Tuning an antibody Fv against a bacterial RNA methyltransferase

An aspartate wedged between two lysines on a helix marks this site on a bacterial RNA methyltransferase, with an aromatic patch beside it. Every structure and outcome here came from a structure prediction model, and none has been tested experimentally.

Target: MVTNKQLISFIKDKHGFVAQTCWIADVKRSNGVKVPIAHNRISPDSMSKPCPSDKVKLIVEALKYYNMIR

Starting Fv: VH: EVQLQQSGAELVRPGASVKLSCTTSGFILNLGFIHWVKQRPEQGLEWIGRLFPKDGTTKYDPKFQGKATITVDTSSNTAYLHLSSLTSEDTAVYYCDGRNPPKNLEYWGPGTSVTVSS VL: DIVMTQSPSSLTVTTGEKVTMTCKSSQSLSDYDDDDNLLTWYQQKPGQSPKLLIYWDDERASGVPDRFTGSGSGTDFTLSISGVQAEDLAVYYCQNRYDDPYTFGAGTKLELK

Backbone model:
């Protein structure tokens, strides 16, 4: 199972920013990936915020790299 | 199994350039990251930069801008570090570090010694 | 650039002792919305390449014995070795993976009596 830590590390190395877990969750939901609430080691306080529009494609790239979406 | 092989030791004169190679087996460069790290005898480790071979994205420590260029030949699974205008401060061991994000694994080459002397 | 300060510069211990070394960053290695730190520890044995030991400040890399424990928050990080063994003779480096450039500390050299 691909973790948020793996996604965050890839996004930082590739794109130079530290993604918030709530942004990752938002992008996962928009792309039909299940988002379990209790499995995230990143703070749950961030879950209510949508991903900024300029970050969406960059996070989608990470999901594609890990074969979580097409 | 993953192996990184690095080119042999270099003895070069000041002002010359050198191109170091890092050939990977069992690690598909186009699916990972390559980092280069410098280690001087009296000093610790210095991060030079990284390359994402799939699209050619690079990032360098500003201290190495103009000194170092990281390139890749994906058909041969080989990454390169080009060092220009060599001085005695470039005398070091240079490591390639291959990262496999899906497995959270890093694979280090054995290092290439570069000696710059007049 | 993020400055990574390691202490002590060297340690001399006997086998079986517990050792602790520290790494301090000049700024936080985490986003305040996320509590995880992008801090990596490496082990470099004499004559060898560095080896990944700990990532995300407390996660052991594959094959790393459980006597190695990483911890910390924000700017203050520790690496502990419970029951030091002869093969642990090495220099230990921390590295910032939070922001470019990915700077290293100067290292802590572990020596055995």
């Amino acid at each position: 199972m691909v973790t948020n830590k793996q996604l965050i590390s890839f996004i930082k190395d590739k794109h130079g920013f530290v993604a918030q877990t709530c942004w990752i969750a938002d992008v996962k939901r928009s792309n039909g990936v299940k988002v379990p609430i209790a499995h995230n080691r990143i703070s749950p306080d961030s879950m209510s915020k949508p991903c900024p529009s300029d970050k969406v494609k960059l996070i989608v790239e990470a999901l594609k790299y890990y074969n979580m979406i097409r | 199994e993953v192996q990184l092989q690095q080119s042999g030791a270099e003895l070069v004169r000041p002002g010359a350039s050198v191109k170091l190679s890092c050939t990977t087996s069992g690690f598909i460069l186009n699916l990972g990251f390559i980092h280069w790290v410098k280690q001087r005898p009296e000093q610790g480790l210095e991060w030079i930069g990284r390359l994402f071979p799939k699209d050619g994205t690079t990032k360098y420590d500003p201290k190495f801008q103009g000194k170092a260029t990281i390139t890749v030949d994906t058909s041969s699974n080989t990454a390169y570090l080009h060092l220009s205008s060599l001085t005695s401060e470039d005398t070091a061991v240079y490591y390639c570090d291959g990262r496999n994000p899906p497995k959270n694994l890093e694979y280090w080459g054995p290092g290439t010694s570069v000696t710059v002397s007049s | 650039d993020i400055v990574m300060t390691q202490s002590p510069s060297s340690l001399t211990v006997t086998t079986g002792e517990k050792v602790t070394m520290t790494c301090k960053s000049s700024q936080s290695l985490s986003d305040y919305d996320d509590d995880d730190n992008l801090l990596t520890w490496y082990q470099q044995k004499p004559g060898q390449s560095p080896k990944l030991l700990i990532y995300w400040d407390d996660e052991r890399a594959s094959g790393v014995p459980d006597r190695f424990t990483g911890s910390g928050s924000g700017t203050d990080f520790t690496l502990s070795i419970s029951g030091v063994q002869a093969e642990d003779l090495a220099v230990y480096y921390c590295q910032n993976r939070y922001d470019d450039p990915y700077t290293f500390g100067a290292g802590t050299k572990l020596e055995l009596k």

Binder residues carry H: or L: for the heavy or light chain, and target residues have no prefix. Numbering is sequential along each chain.

In the starting model, that aspartate, D13, met H:F33, H:R50, H:R99 and L:Y102. The heavy chain covered the aromatic patch of F10, Y65 and Y66, while acidic residues paired with K5, K12 and K14. Each trial was compared with the baseline, the best design up to that point.

1. H:D55S + L:D31T + L:W56Y left predicted affinity about the same. The serine gave up a salt bridge to K14, and the tyrosine kept packing against K5 but lost the hydrogen bond to S9. The threonine reached I8 as well as V18, and L:D100 paired with K12, perhaps offsetting those losses and some lost backbone hydrogen bonds. The swaps were not kept.

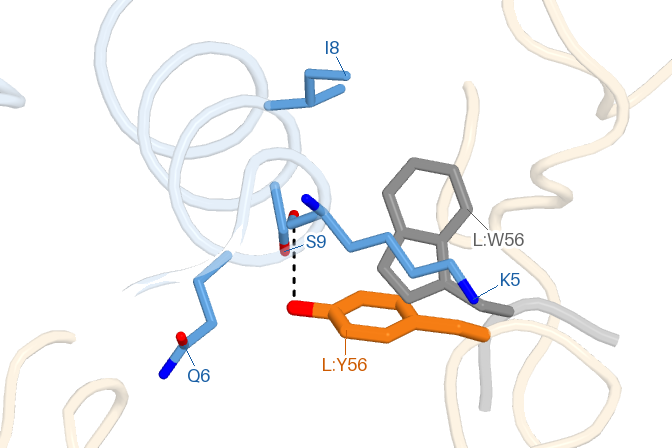
L:W56Y beside K5, I8 and S9, with the old side chain in gray, the new one in orange and target residues in blue. These views use one predicted model apiece and draw its polar contacts as dashes; the discussion ignores those that don't recur across predictions.

2. H:D55K + L:Y98Q gave a predicted loss. The aspartate had paired with K14, and the tyrosine had rested on V18 with a backbone hydrogen bond to K12. The model could not place the variant reliably, so repulsion between the new lysine and K14 is only a plausible explanation.

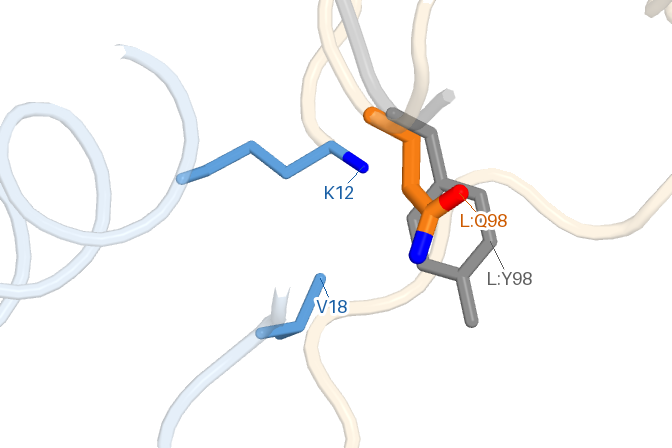
L:Y98Q near K12 and V18, overlaid on the baseline pose.

3. With H:G32M + H:D55E + L:D34A, computed binding fell sharply, and no dependable pose emerged. H:G32 had only grazed Y65, and L:D34 had no steady partner. Methionine may have crowded CDR-H1, or the longer glutamate may have fitted poorly near K14 and E61.

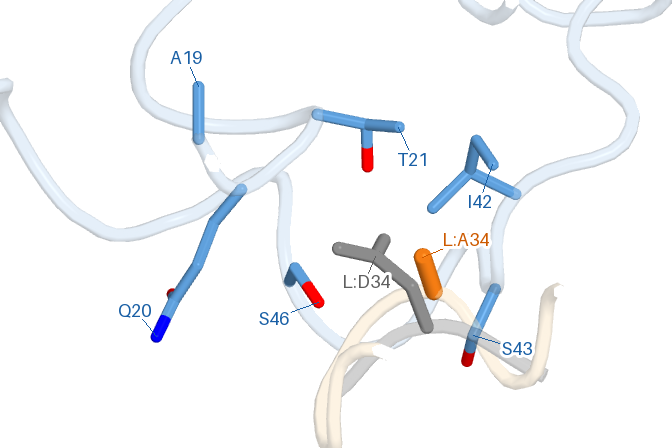
L:D34A superimposed on the baseline pose, with A19, Q20 and T21.

4. H:F33Y + L:D99E + L:Y102W made the Fv far less likely to bind, by the model. H:F33 had lain against F10, D13 and K14, L:D99 had paired with K12, and L:Y102 had hydrogen-bonded to D13. Each conservative swap added bulk around one helix, suggesting limited room, though the resulting geometry was uncertain.

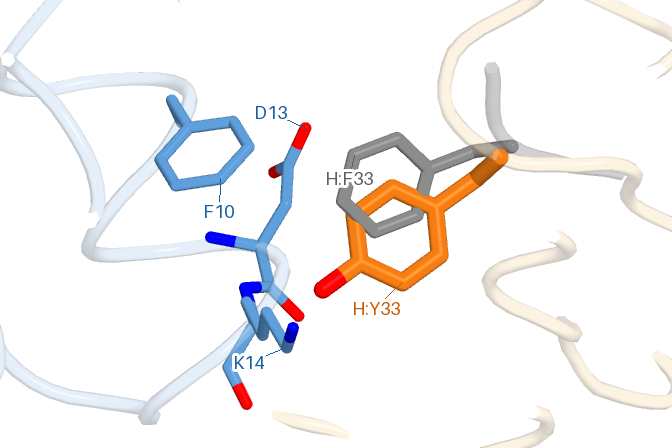
H:F33Y with F10, D13 and K14.

5. H:P53A + L:D34E + L:Y102Q produced a predicted gain and became the baseline. The contacts did not readily explain it. Neither of the first two positions touched the target steadily, glutamine lost the tyrosine's hydrogen bond to D13, and K12 lost its bonds to L:Y98 and L:D99. H:L31 did gain packing against Y65, and removing the proline may have relaxed CDR-H2.

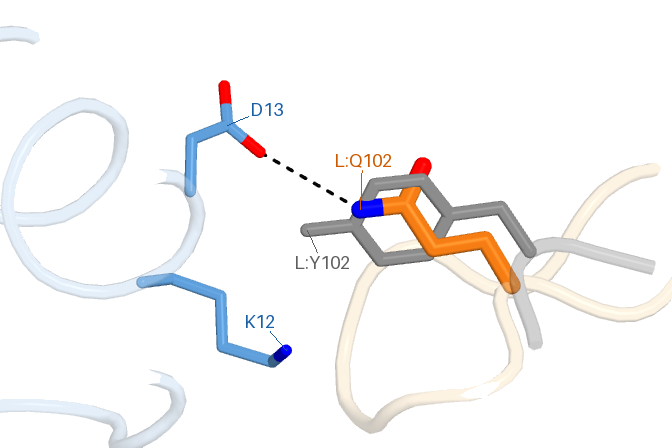
L:Y102Q next to K12 and D13.

6. After H:P101R + H:P102V, the modelled interface deteriorated badly, leaving no reliable pose. Between them, these CDR-H3 prolines had covered Y65 and Y66 and made backbone hydrogen bonds to Y66 and Q6. Replacing both rings at once probably disturbed the loop's fit to the aromatic patch.

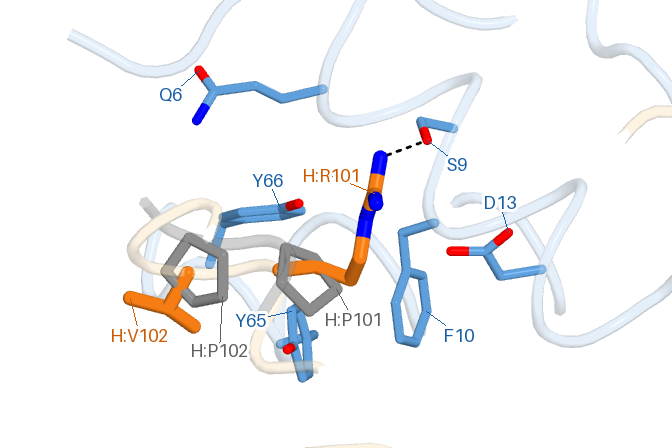
H:P101R + H:P102V among Q6, F10, Y65 and Y66.

7. Predicted affinity was lower for H:R50G + L:Y32T + L:Q102K. Glycine removed the arginine's packing on D13 and its hydrogen bond to that residue's backbone. Threonine let go of Q20, and lysine only brushed D13. New hydrogen bonds from H:H35 to D13 and from H:K59 to the K12 and D13 backbone apparently did not compensate.

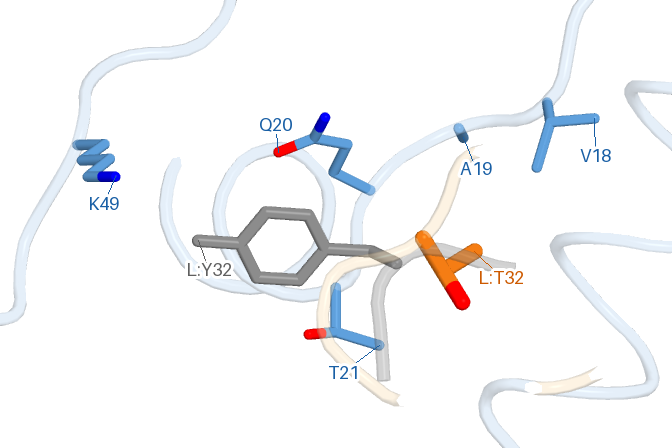
L:Y32T with V18, Q20 and T21.

8. H:F52L + H:P101G brought a large predicted loss. H:F52 had nestled against F10, K14 and Y65, and H:P101 had also leaned on Y65. With no trustworthy pose to inspect, a smaller hydrophobic surface and a floppier CDR-H3 both remained candidate causes.

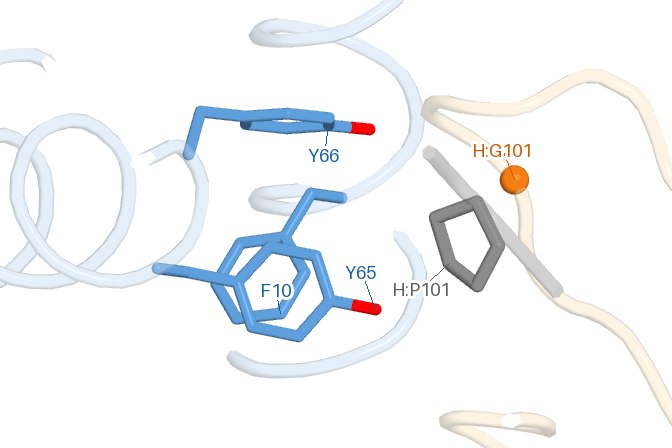
H:P101G laid over the baseline pose, near F10, Y65 and Y66.

9. Computed binding dropped steeply with H:F52M + L:W56Y, and the complex could not be placed with confidence. L:W56 had contacted K5, I8 and S9, but tyrosine there was tolerated in trial 1, among different swaps. That points tentatively to H:F52, where flexible methionine may be a poor substitute for a flat ring.

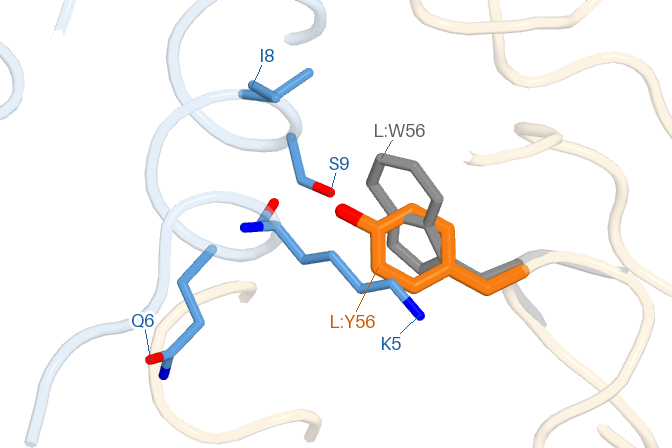
L:W56Y overlaid on the baseline pose, beside K5, I8 and S9.

10. With H:P101H + L:Q102Y, the modelled interface improved, and both swaps were carried forward. Histidine traded the proline's packing on Y65 for S9, F10 and D13, hydrogen-bonded to D13, and kept the backbone bond to Y66. The restored tyrosine again lay against K12 and bonded to D13, while H:R50 and L:Y98 gained hydrogen bonds with K12. Surrounding the carboxylate with donors probably helped, although neither swap was tested alone.

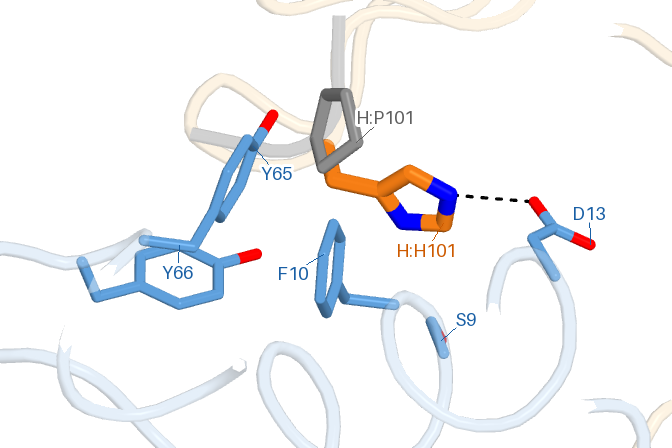
H:P101H among S9, F10, D13, Y65 and Y66.

11. H:L31A + H:R50Y + L:E34I left predicted affinity far lower and the pose unresolved. The leucine had packed against Y65, the arginine had bonded to the backbone of K12 and D13, and the glutamate had merely skimmed T21. A rigid tyrosine may have been unable to mimic arginine's reach toward those backbone carbonyls.

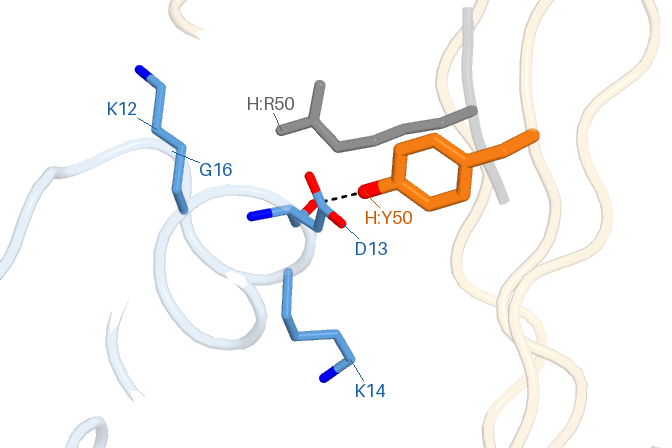
H:R50Y near K12, D13, K14 and G16.

12. A large predicted loss followed H:F33V + H:R50G. Both original side chains had pressed on D13, with the phenylalanine also covering F10 and K14. Shrinking them together likely hollowed out the middle of the interface, though the model offered no firm pose to confirm it.

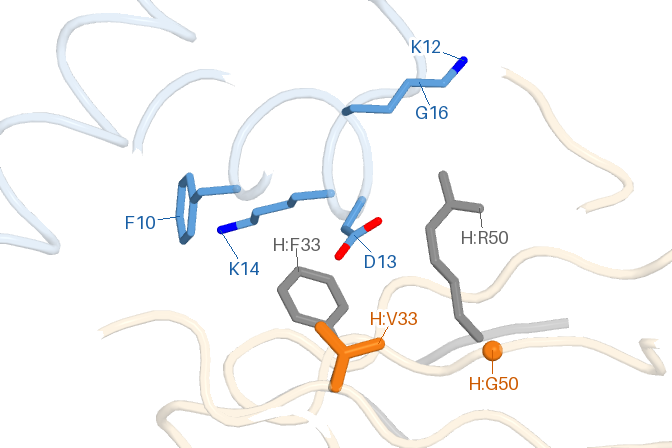
H:F33V + H:R50G with F10, K12, D13 and K14.

13. H:F33V + H:T57F + L:E34D was much less likely to bind, by the model, and had no settled placement. H:T57 and L:E34 had made only glancing contact with K14 and T21, respectively. Since H:R50 was intact this time, suspicion fell on the missing H:F33 ring, but new bulk at H:57 could also have interfered.

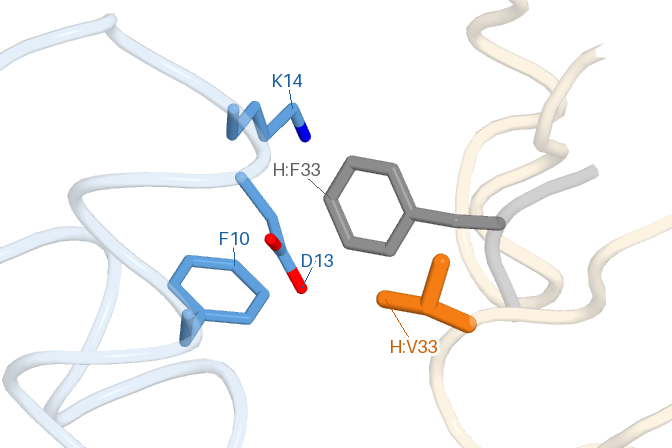
H:F33V beside F10, D13 and K14.

14. Computed binding went down with H:R50H + L:D33A. Histidine preserved the arginine's contacts with D13 but not its bond to the K12 backbone, and alanine lost contact with Q20. The salt bridge from L:D100 to K12 also disappeared, although L:Y32 gained a hydrogen bond to Q20. A looser hold on K12 may have contributed.

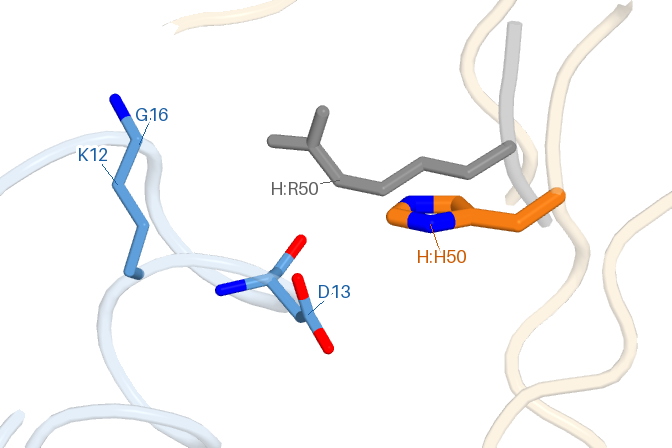
H:R50H next to K12, D13 and G16.

15. The modelled interface deteriorated severely with H:F33E + L:E59D, and no credible pose remained. Glutamate put a negative charge where a ring had packed against F10 and D13, which probably cost hydrophobic contact and repelled the aspartate. Shortening L:E59 may also have strained its salt bridge to K5.

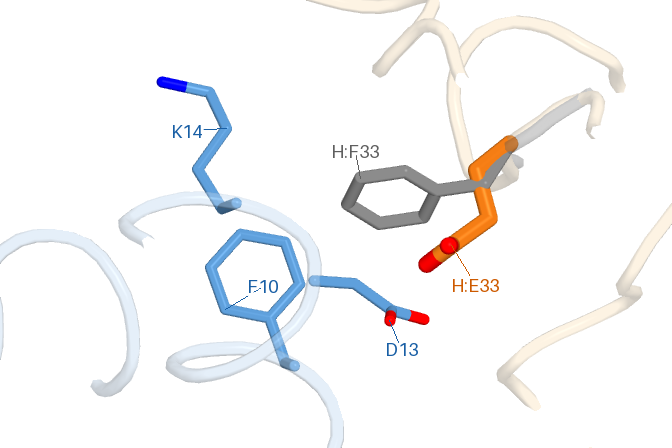
H:F33E superimposed on the baseline pose, with F10, D13 and K14.

16. For H:F52R + L:D31K, predicted affinity was much lower. L:D31 had scarcely touched V18, whereas H:F52 had sat against F10, K14 and Y65. The new contacts were too uncertain to read, but losing that ring while adding positive charge toward a lysine-rich surface was plausibly unfavorable.

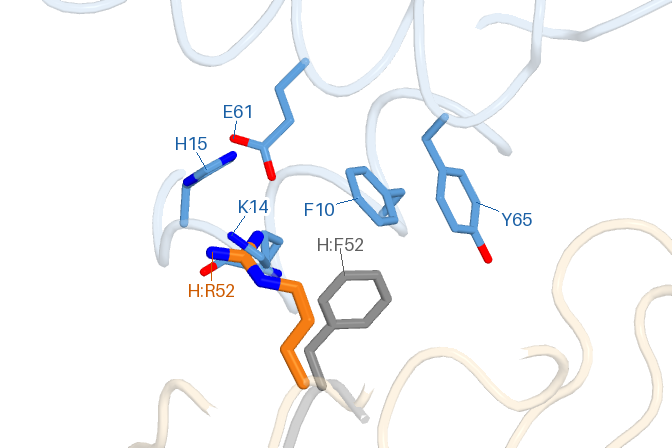
H:F52R laid over the baseline pose, near F10, K14, E61 and Y65.

17. H:R99K + H:H101F left computed binding essentially unchanged, so the baseline stayed. Lysine dropped the salt bridge to D13, but L:R97 formed one instead. Phenylalanine lost the histidine's hydrogen bond to D13 while extending its packing to Y65 and Y66, and H:P102 lost contacts with Q6 and Y66. These exchanges seemed to cancel.

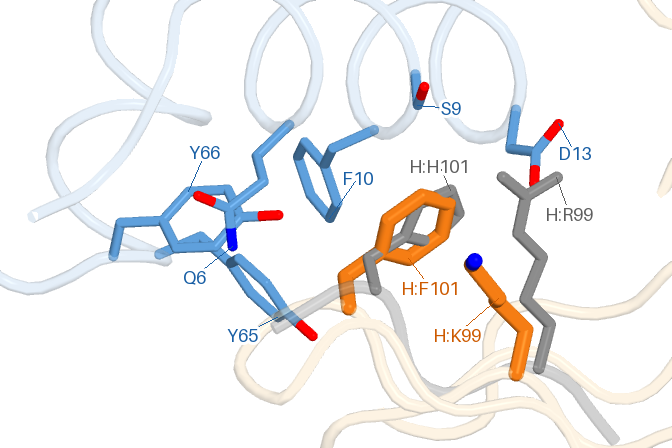
H:R99K + H:H101F among S9, F10, D13, Y65 and Y66.

18. H:L31K + L:Y98R gave a predicted gain and was kept. Lysine retained the backbone hydrogen bond to Y65 without the leucine's packing, and arginine stayed on V18 but lost the backbone bond to K12. H:R50 also came close to the like charge of K12. These contact changes did not account for the gain.

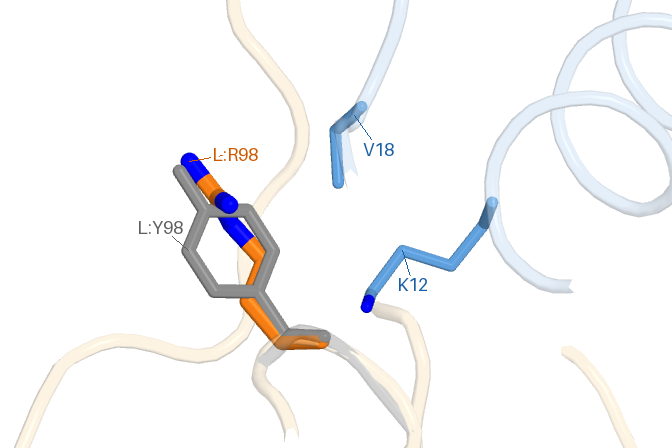
L:Y98R beside K12 and V18.

The best design was the one from trial 18, carrying H:L31K + H:P53A + H:P101H + L:D34E + L:Y98R relative to the start. Its predicted affinity was far higher than that of the starting Fv, and its interface was modelled with confidence.

Final Fv: VH: EVQLQQSGAELVRPGASVKLSCTTSGFILNKGFIHWVKQRPEQGLEWIGRLFAKDGTTKYDPKFQGKATITVDTSSNTAYLHLSSLTSEDTAVYYCDGRNHPKNLEYWGPGTSVTVSS VL: DIVMTQSPSSLTVTTGEKVTMTCKSSQSLSDYDEDDNLLTWYQQKPGQSPKLLIYWDDERASGVPDRFTGSGSGTDFTLSISGVQAEDLAVYYCQNRRDDPYTFGAGTKLELK

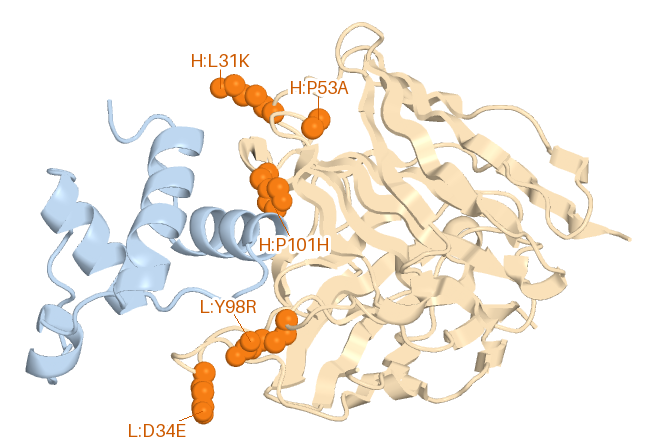
The whole final complex, with the target in pale blue, the binder in pale orange and side chains that differ from the start as orange spheres.

For this target, the predictions favored hydrogen-bond donors around D13: histidine at H:101 and tyrosine at L:102, with arginine at H:50 reaching the backbone of K12 and D13. There was some latitude, since phenylalanine at H:101 and glutamine at L:102 were each tolerated alongside other swaps. Next door, the model preferred phenylalanines at H:33 and H:52 against F10 and K14, and the best design kept proline at H:102 against Y65 and Y66.

Around that core, the favored design met the target's lysines with acids: L:D36 and L:E59 at K5, L:D100 at K12, and H:D55 at K14. L:W56 covered K5 and I8, while L:L38 and L:R98 rested on V18.

The predictions argued against replacing either central phenylalanine or H:R50, removing both CDR-H3 prolines together, or putting positive charge at H:52 or H:55, beside K14. Every trial that did so gave a predicted loss, although swaps always came in combination, so the blame on any single position remains an inference.